# A nanobody against a RelE/ParE family toxin

An arginine on one of the target's strands meets all three binding loops of the starting nanobody. The target is a type II toxin-antitoxin system RelE/ParE family toxin from Devosia. Every structure and binding effect described here is a computational prediction, not a measurement.

Target sequence: MPLEINRSPKAERDAFSIWDYIAPHNPTAAEKMLRRIDKAIQMLAERPGNGRSYEEFGTGVRIFPVDNYMVFYRHSDTILTVIRILHAARDMTPDLFTD

Starting nanobody: EVQLQASGGGLVQAGGSLRLSCAASGRTSSIRVTAWFRQAPGKEREFVTAIKLVTGSTSYTDSVKGRFTISRDNAKNTVYLEMNSLKPEDTAVYYCATGNPLLPPGLLREEDLLYWGQGTQVTVSS

Predicted structure:
């Protein structure tokens, strides 16, 4: 049974920012990217171990790449928590992963 | 296993106002988006507005901008649609629907929403 998907407020804003970045140049590509990311999140709800462990940014944090973006998440027995959805070239600091 | 109850429809004169409610019950912890669609007689169902429940981000179809306001009361698991300056062309059955899509509210399609209410009739007389 897939885990319940929760996304942090920052992850929700990350999705909006991805749209804002791509859509002025190519709105079709922006929608496709967001749908690919969402599909990956749905897969992670079924297979949360598919992402790579990344403890440097917090206990239980995992990452999963989708094109030029990285999905940062944790999971419990029942919930998949999407923490951030960030461009892979972005500087990563621990404060990006706090609620 | 989310149940949605849409209510608040009725008959109103042009220029009038109505407030619709969409109350959710059941396993509501997984829903993050509520949208309103409407279907006029003989027409396809169309998007009206949506709200992201966590962030409050909204989108409106052009024909209702400035007249309709979507809002949420997360404590009551209820979303409201305040409809002002109603026109005869707003006459339709209004449906609320919910789900947890990642996409911004302006990109939502019917297939992105998992649970649908029965609908409530809005009739605007001239």
């Amino acid at each position: 049974m897939p885990l319940e998907i929760n996304r942090s407020p920052k992850a929700e804003r990350d999705a909006f920012s991805i749209w804002d970045y791509i859509a002025p140049h190519n709105p079709t590509a922006a929608e496709k990217m967001l749908r690919r990311i969402d599909k990956a999140i749905q897969m992670l709800a079924e297979r949360p171990g598919n992402g790579r462990s990344y403890e440097e940014f917090g206990t239980g944090v995992r990452i999963f790449p989708v094109d030029n973006y990285m999905v940062f998440y944790r999971h419990s027995d029942t919930i998949l928590t999407v923490i951030r959805i960030l461009h892979a070239a972005r500087d990563m600091t621990p404060d990006l992963f706090t609620d | 296993e989310v149940q949605l109850q849409a209510s608040g429809g009725g008959l109103v004169q042009a220029g009038g106002s109505l407030r619709l409610s969409c109350a959710a019950s059941g396993r509501t912890s997984s829903i993050r988006v509520t949208a309103w669609f409407r279907q006029a007689p003989g027409k396809e169902r169309e998007f009206v507005t949506a709200i992201k429940l966590v962030t409050g981000s909204t989108s409106y179809t052009d024909s209702v901008k400035g007249r309709f306001t979507i809002s949420r009361d997360n404590a009551k698991n209820t979303v409201y649609l305040e409809m002002n300056s109603l026109k005869p062309e707003d006459t339709a059955v209004y449906y609320c629907a919910t789900g947890n899509p990642l996409l911004p509210p302006g990109l939502l399609r019917e297939e992105d929403l998992l649970y649908w209410g029965q609908g409530t009739q809005v009739t605007v007389s001239s």

Numbering runs sequentially along each chain, without an antibody scheme. That arginine is the target's Arg7. The nanobody's CDR1 meets the strand around it, CDR2 lies by the target's helical Glu12, and CDR3 reaches across to the helix running from Glu31 to Asp38. Each variant carries one swap in the nanobody and is compared with the parent, the best design so far.

## The loops facing the helices

The leucine 103 to valine variant is predicted to bind better than the parent. In CDR3, leucine rests against target Leu34 and Arg35, whereas valine touches only Arg35. Nanobody Arg32 gains contacts with target Arg7 and Glu12, while Lys52 loses its salt bridge to Glu12. The shorter side chain may let the loops settle differently. This variant becomes the parent.

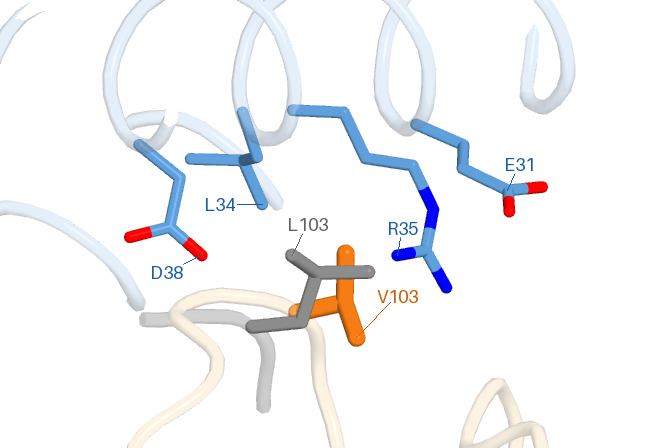
Leucine 103 to valine beside target Glu31, Leu34, Arg35 and Asp38, with the old side chain gray, the new one orange and target residues blue. Throughout, dashed lines are the polar contacts of just the one model drawn; only those that persist from model to model count as bonds in the text.

Lysine 52 to asparagine, set against the parent, gives weaker predicted binding. This CDR2 lysine sits near the like charge of target Arg7, and asparagine trades that for a hydrogen bond to target Glu12. The exchange looks helpful, but a positive charge near Glu12 may be worth more.

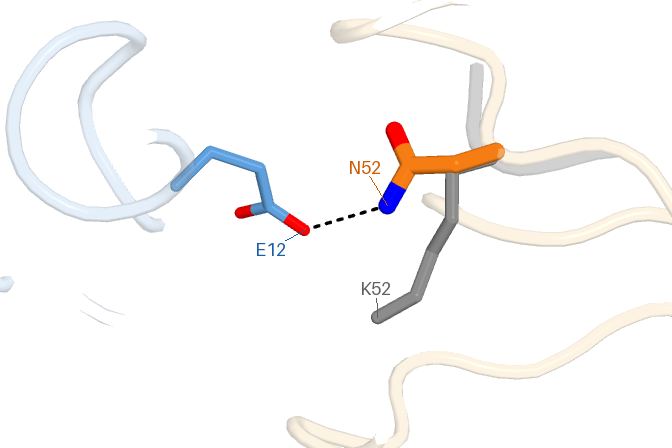
Lysine 52 to asparagine, with target Glu12.

Leucine 102 to isoleucine makes the nanobody bind worse in the prediction. This CDR3 leucine fills a pocket lined by target Arg7, Ile37, Asp38 and Ile85, and its backbone hydrogen-bonds to Asp38. Isoleucine keeps that bond but exchanges Ile37 and Ile85 for Ala15 and Leu34, and nanobody Arg32 loses contacts. Branching nearer the backbone probably suits the pocket less well.

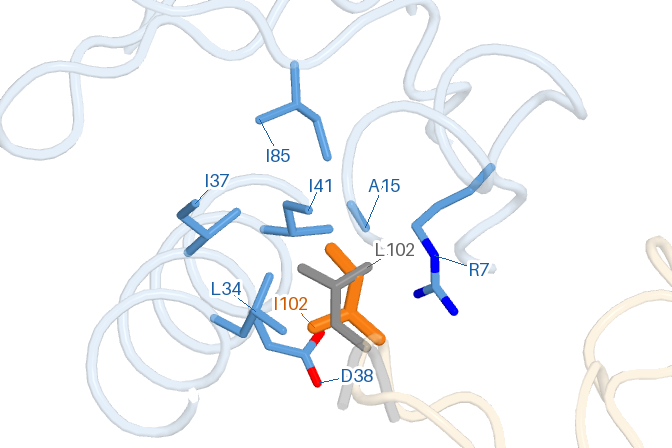
Leucine 102 to isoleucine among target Arg7, Ala15, Leu34, Ile37, Asp38 and Ile85.

Modelling suggests that, upon swapping leucine 107 to phenylalanine, the nanobody roughly retains its affinity. Both CDR3 residues lie against target Trp19 and Glu31, with a backbone hydrogen bond to Arg35. The ring finds no new partner, and the parent keeps leucine.

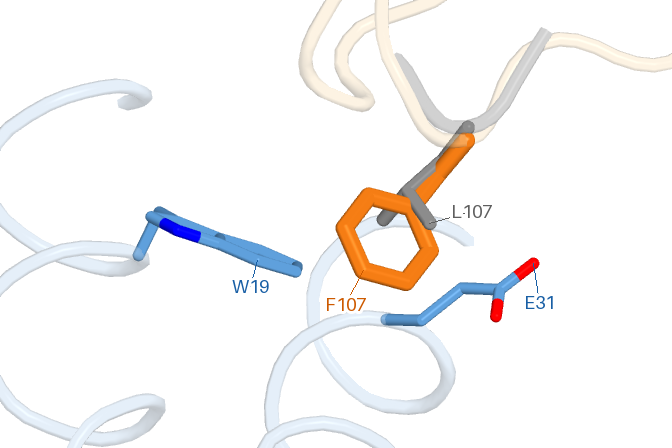
Leucine 107 to phenylalanine, with target Trp19 and Glu31.

The lysine 52 to leucine variant is predicted to bind far worse. Leucine reaches target Phe16, but nanobody Val54 leaves target Pro9, and nanobody Arg32 now sits near the like charge of Arg7. With neither a charge nor a polar group, leucine is presumably a poor neighbour for target Glu12.

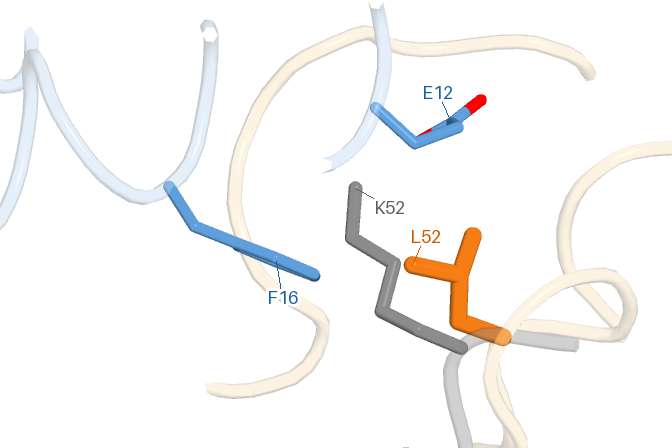
Lysine 52 to leucine, with target Glu12 and Phe16.

## The pocket beside Arg7 and its rim

Leucine 102 to lysine, relative to the parent, is far weaker in predicted binding. No reliable placement of the nanobody emerges, so the new contacts are unknown. Burying a positive charge among the target's isoleucines, next to Arg7, is probably costly.

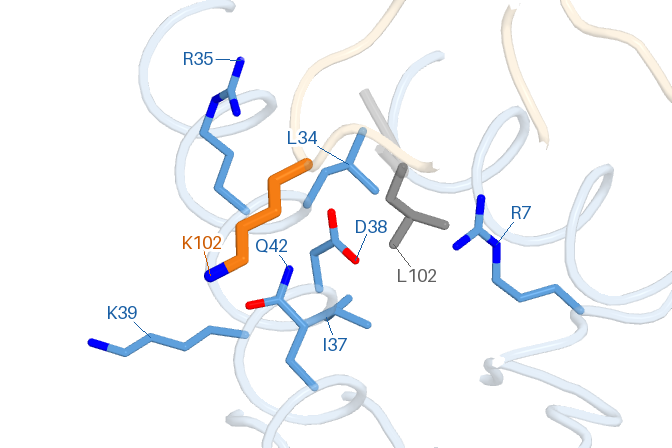
Leucine 102 to lysine, laid onto the parent's pose near target Arg7, Leu34, Ile37 and Asp38.

Leucine 102 to proline makes the nanobody a far worse predicted binder, and its position on the target is again uncertain. Proline cannot reach as far as leucine, restricts the loop and has no backbone NH to offer target Asp38. Any of these could contribute.

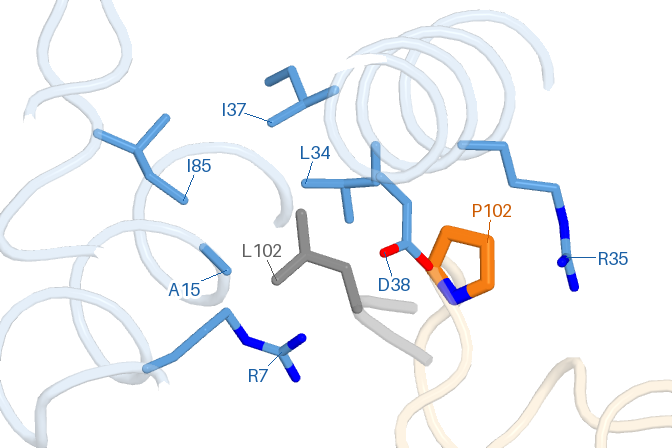
Leucine 102 to proline, laid onto the parent's pose near target Arg7, Ile37, Asp38 and Ile85.

Modelling indicates that, with valine 103 swapped to threonine, the nanobody loses affinity. The two side chains have nearly the same shape, and both lean on target Arg35. The likely difference is chemical, with a methyl group suiting the arginine's hydrocarbon stem better than a hydroxyl does.

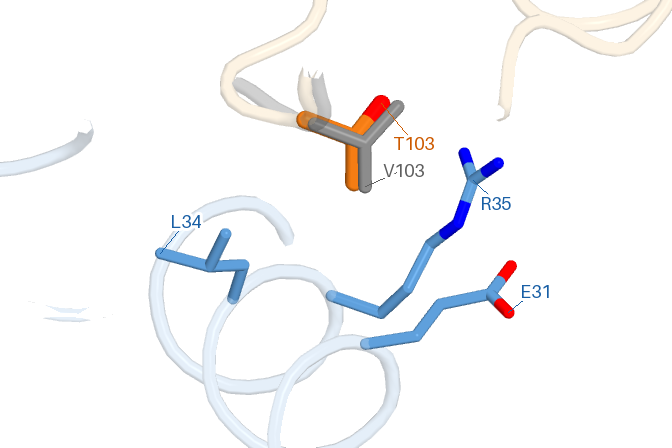
Valine 103 to threonine, with target Glu31, Leu34 and Arg35.

The leucine 102 to phenylalanine variant is predicted to bind far worse. The ring keeps leucine's contacts and adds target Ala15, Leu34 and Ile41. CDR2 also gains contacts, but nanobody Arg32 loses its hold on target Arg7 and Glu12. The bulkier residue may shift the whole nanobody, so touching more need not mean fitting better.

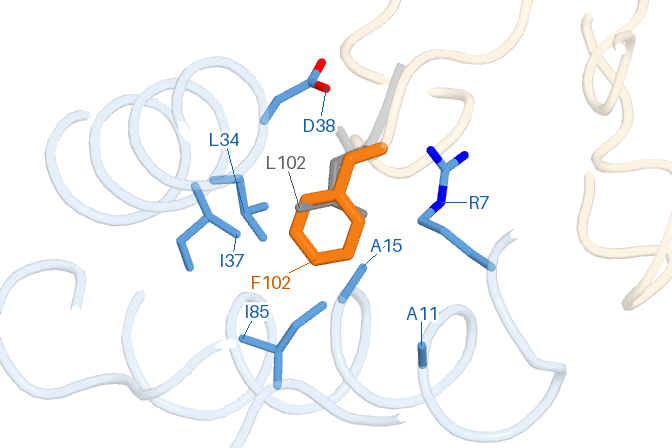
Leucine 102 to phenylalanine among target Arg7, Ala15, Leu34, Ile37, Asp38 and Ile85.

## Around Glu12, Phe16 and Trp19

Threonine 55 to valine, compared with the parent, gives stronger predicted binding. In CDR2, threonine only grazes target Glu12 and Arg13, whereas valine sits against Glu12 and Phe16. Replacing the hydroxyl with a methyl plausibly suits the aromatic ring and the glutamate's stem. The swap is carried forward.

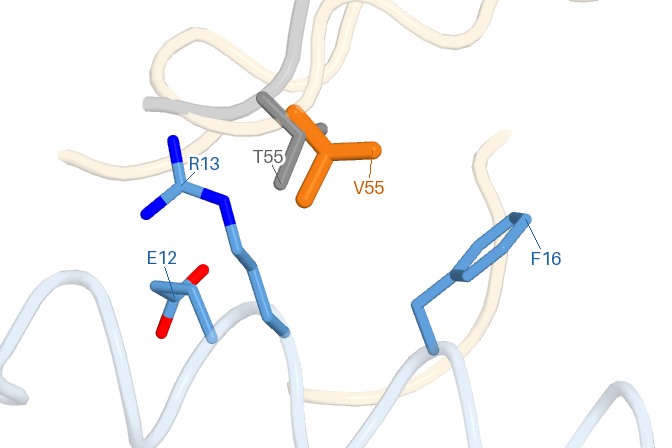
Threonine 55 to valine, with target Glu12, Arg13 and Phe16.

Lysine 52 to asparagine, now in the parent carrying Val55, makes predicted binding worse. Asparagine again hydrogen-bonds to target Glu12. Nanobody Asn100 gains bonds to target Ile5 and Arg7, while Arg32 stops packing against Arg7. The added bonds apparently do not make up for the lysine.

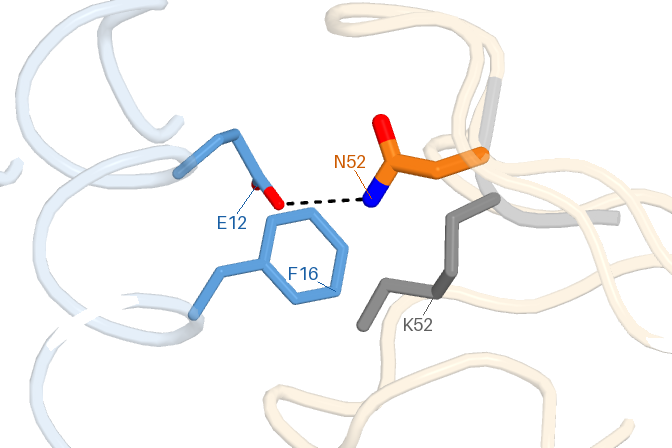
Lysine 52 to asparagine, with target Glu12 and Phe16.

Modelling suggests that, upon swapping leucine 107 to valine, the nanobody gains affinity. Valine keeps the same contacts with target Trp19 and Glu31 and the same backbone bond to Arg35, so the contacts do not explain the gain. This variant becomes the parent.

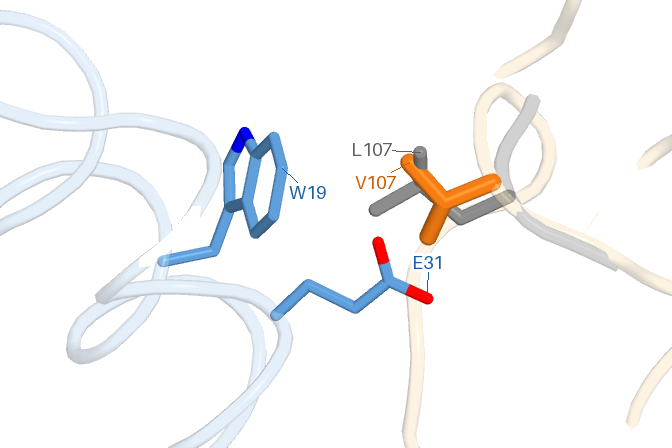
Leucine 107 to valine, with target Trp19 and Glu31.

## CDR3 from the strand to Arg35

The leucine 102 to phenylalanine variant of this parent is predicted to bind far worse. Leucine here also touches target Ala15 and Leu34, and the ring meets the same residues but loses the backbone bond to Asp38. Nanobody Ser30 and Arg32 lose hydrogen bonds to target Glu4 and Arg7, again suggesting that bulk displaces the loops.

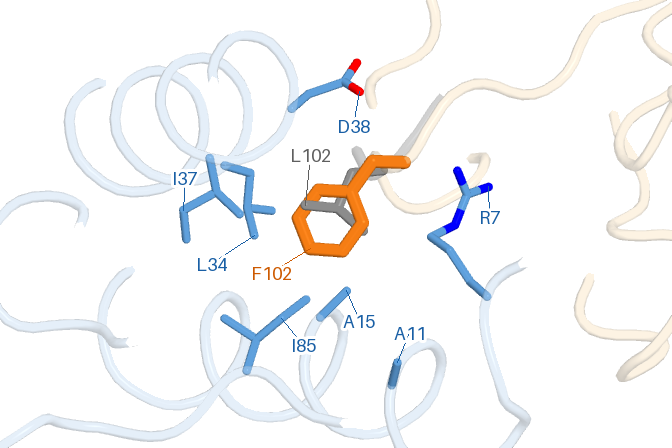
Leucine 102 to phenylalanine among target Arg7, Ala11, Ala15, Leu34, Ile37, Asp38 and Ile85.

Asparagine 100 to tyrosine, against the parent, is weaker in predicted binding. Both CDR3 residues bond to target Arg7 through their backbone, and the ring adds no contact. The contacts leave this loss unexplained.

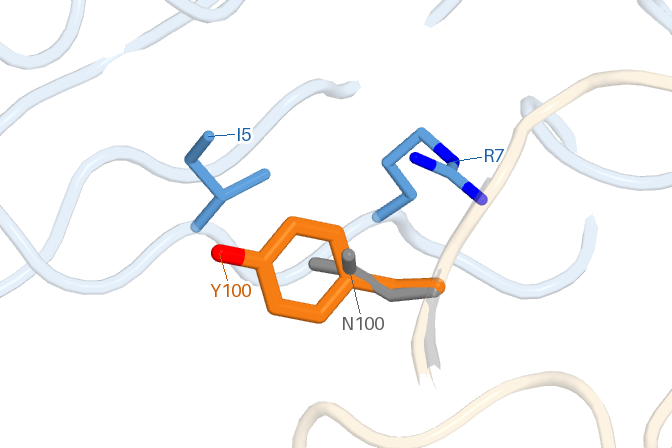
Asparagine 100 to tyrosine, with target Ile5 and Arg7.

Valine 103 to alanine makes the nanobody bind far worse in the prediction. Alanine hardly reaches target Arg35, and CDR1 loses hydrogen bonds to target Glu4 and Arg7. Taken with leucine and threonine, this suggests that the position needs a nonpolar side chain of intermediate size.

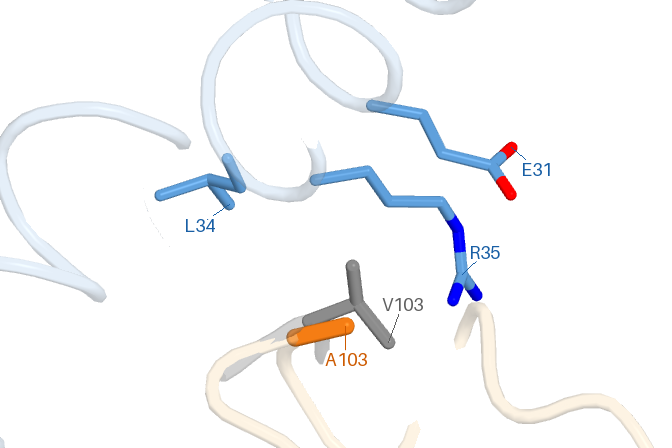
Valine 103 to alanine, with target Glu31, Leu34 and Arg35.

Modelling indicates that, with leucine 102 swapped to tryptophan, the nanobody loses a great deal of affinity. The large ring reaches target Ala11, Ile41 and Val82 but gives up Leu34, Ile37 and the backbone bond to Asp38. It seems too big to sit as leucine does.

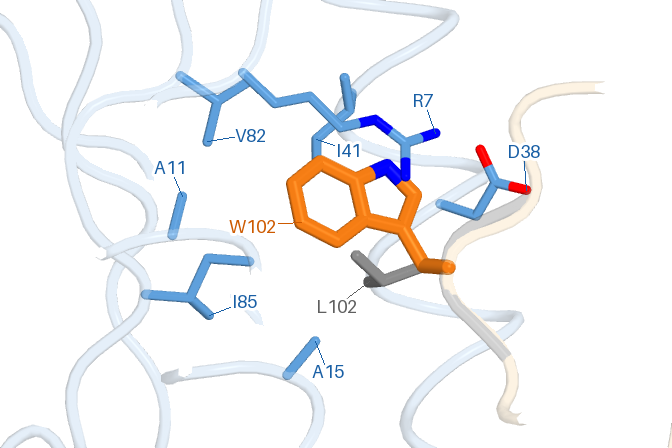
Leucine 102 to tryptophan among target Arg7, Ala11, Ala15, Asp38, Ile41, Val82 and Ile85.

The valine 107 to alanine variant is predicted to bind worse. Alanine keeps target Trp19 and the backbone bond to Arg35 but no longer reaches Glu31, and CDR1 loses bonds to the target strand. A lone methyl is probably too small to span this surface.

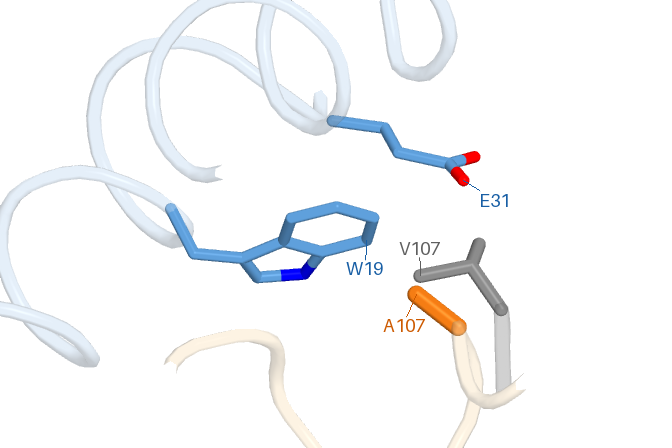
Valine 107 to alanine, with target Trp19 and Glu31.

Aspartate 112 to tyrosine, relative to the parent, gives weaker predicted binding. This CDR3 aspartate forms a salt bridge with target Arg35, while tyrosine rests on Arg35 and hydrogen-bonds to it and to Glu31. Nanobody Glu111 takes over the bridge but comes near the like charge of target Glu31, and CDR1 again loses bonds. The original charge pairing appears to be the better arrangement.

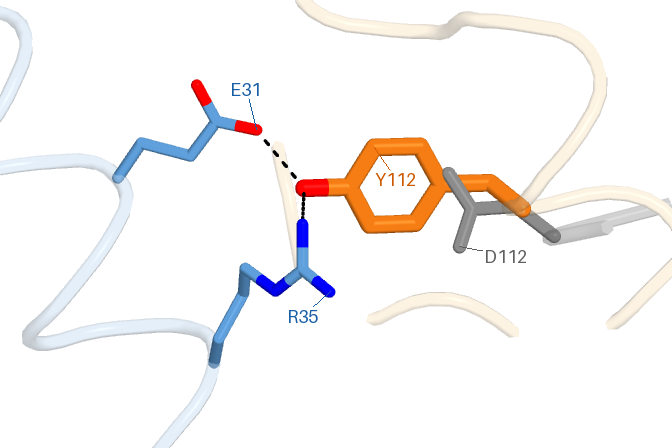
Aspartate 112 to tyrosine, with target Glu31 and Arg35.

## The whole interface

The best design carries three swaps: leucine 103 to valine, threonine 55 to valine and leucine 107 to valine. It is predicted to bind far better than the starting nanobody, and its interface is modelled with confidence.

Final nanobody: EVQLQASGGGLVQAGGSLRLSCAASGRTSSIRVTAWFRQAPGKEREFVTAIKLVVGSTSYTDSVKGRFTISRDNAKNTVYLEMNSLKPEDTAVYYCATGNPLVPPGVLREEDLLYWGQGTQVTVSS

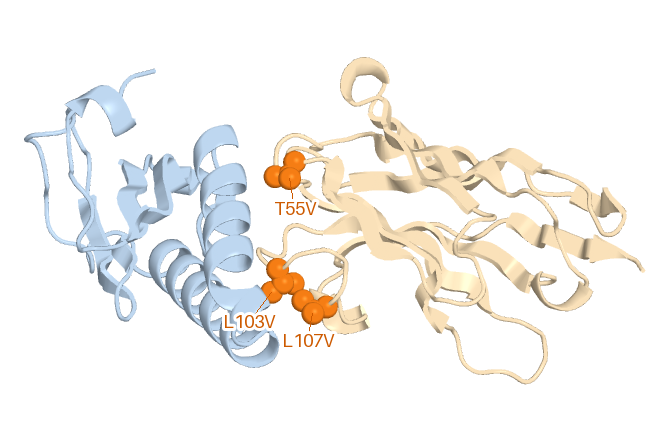
The final complex, with the target pale blue, the nanobody pale orange and the side chains that differ from the start as orange spheres.

The predictions favor leucine at nanobody position 102, filling the pocket between target Arg7, Ala15, Leu34, Ile37 and Ile85 while its backbone bonds to Asp38. Around it they favor compact nonpolar side chains: valine at 103 against target Arg35, at 107 against Trp19 and Glu31, and at 55 against Glu12.

On the polar edges, they favor keeping the nanobody's Lys52, Asn100 and Asp112, the last paired with target Arg35. Nanobody Arg109 also pairs with target Glu31, and Arg27, Ser30 and Arg32 hold the strand from Glu4 to Arg7, though none of these was varied.

The predictions disfavor aromatic rings, lysine, proline and even isoleucine at nanobody position 102. They also argue against alanine at 103 or 107, threonine at 55 or 103, asparagine or leucine at 52, and tyrosine at 100 or 112. On this target, a side chain's size and chemistry appear to matter more than how many residues it touches.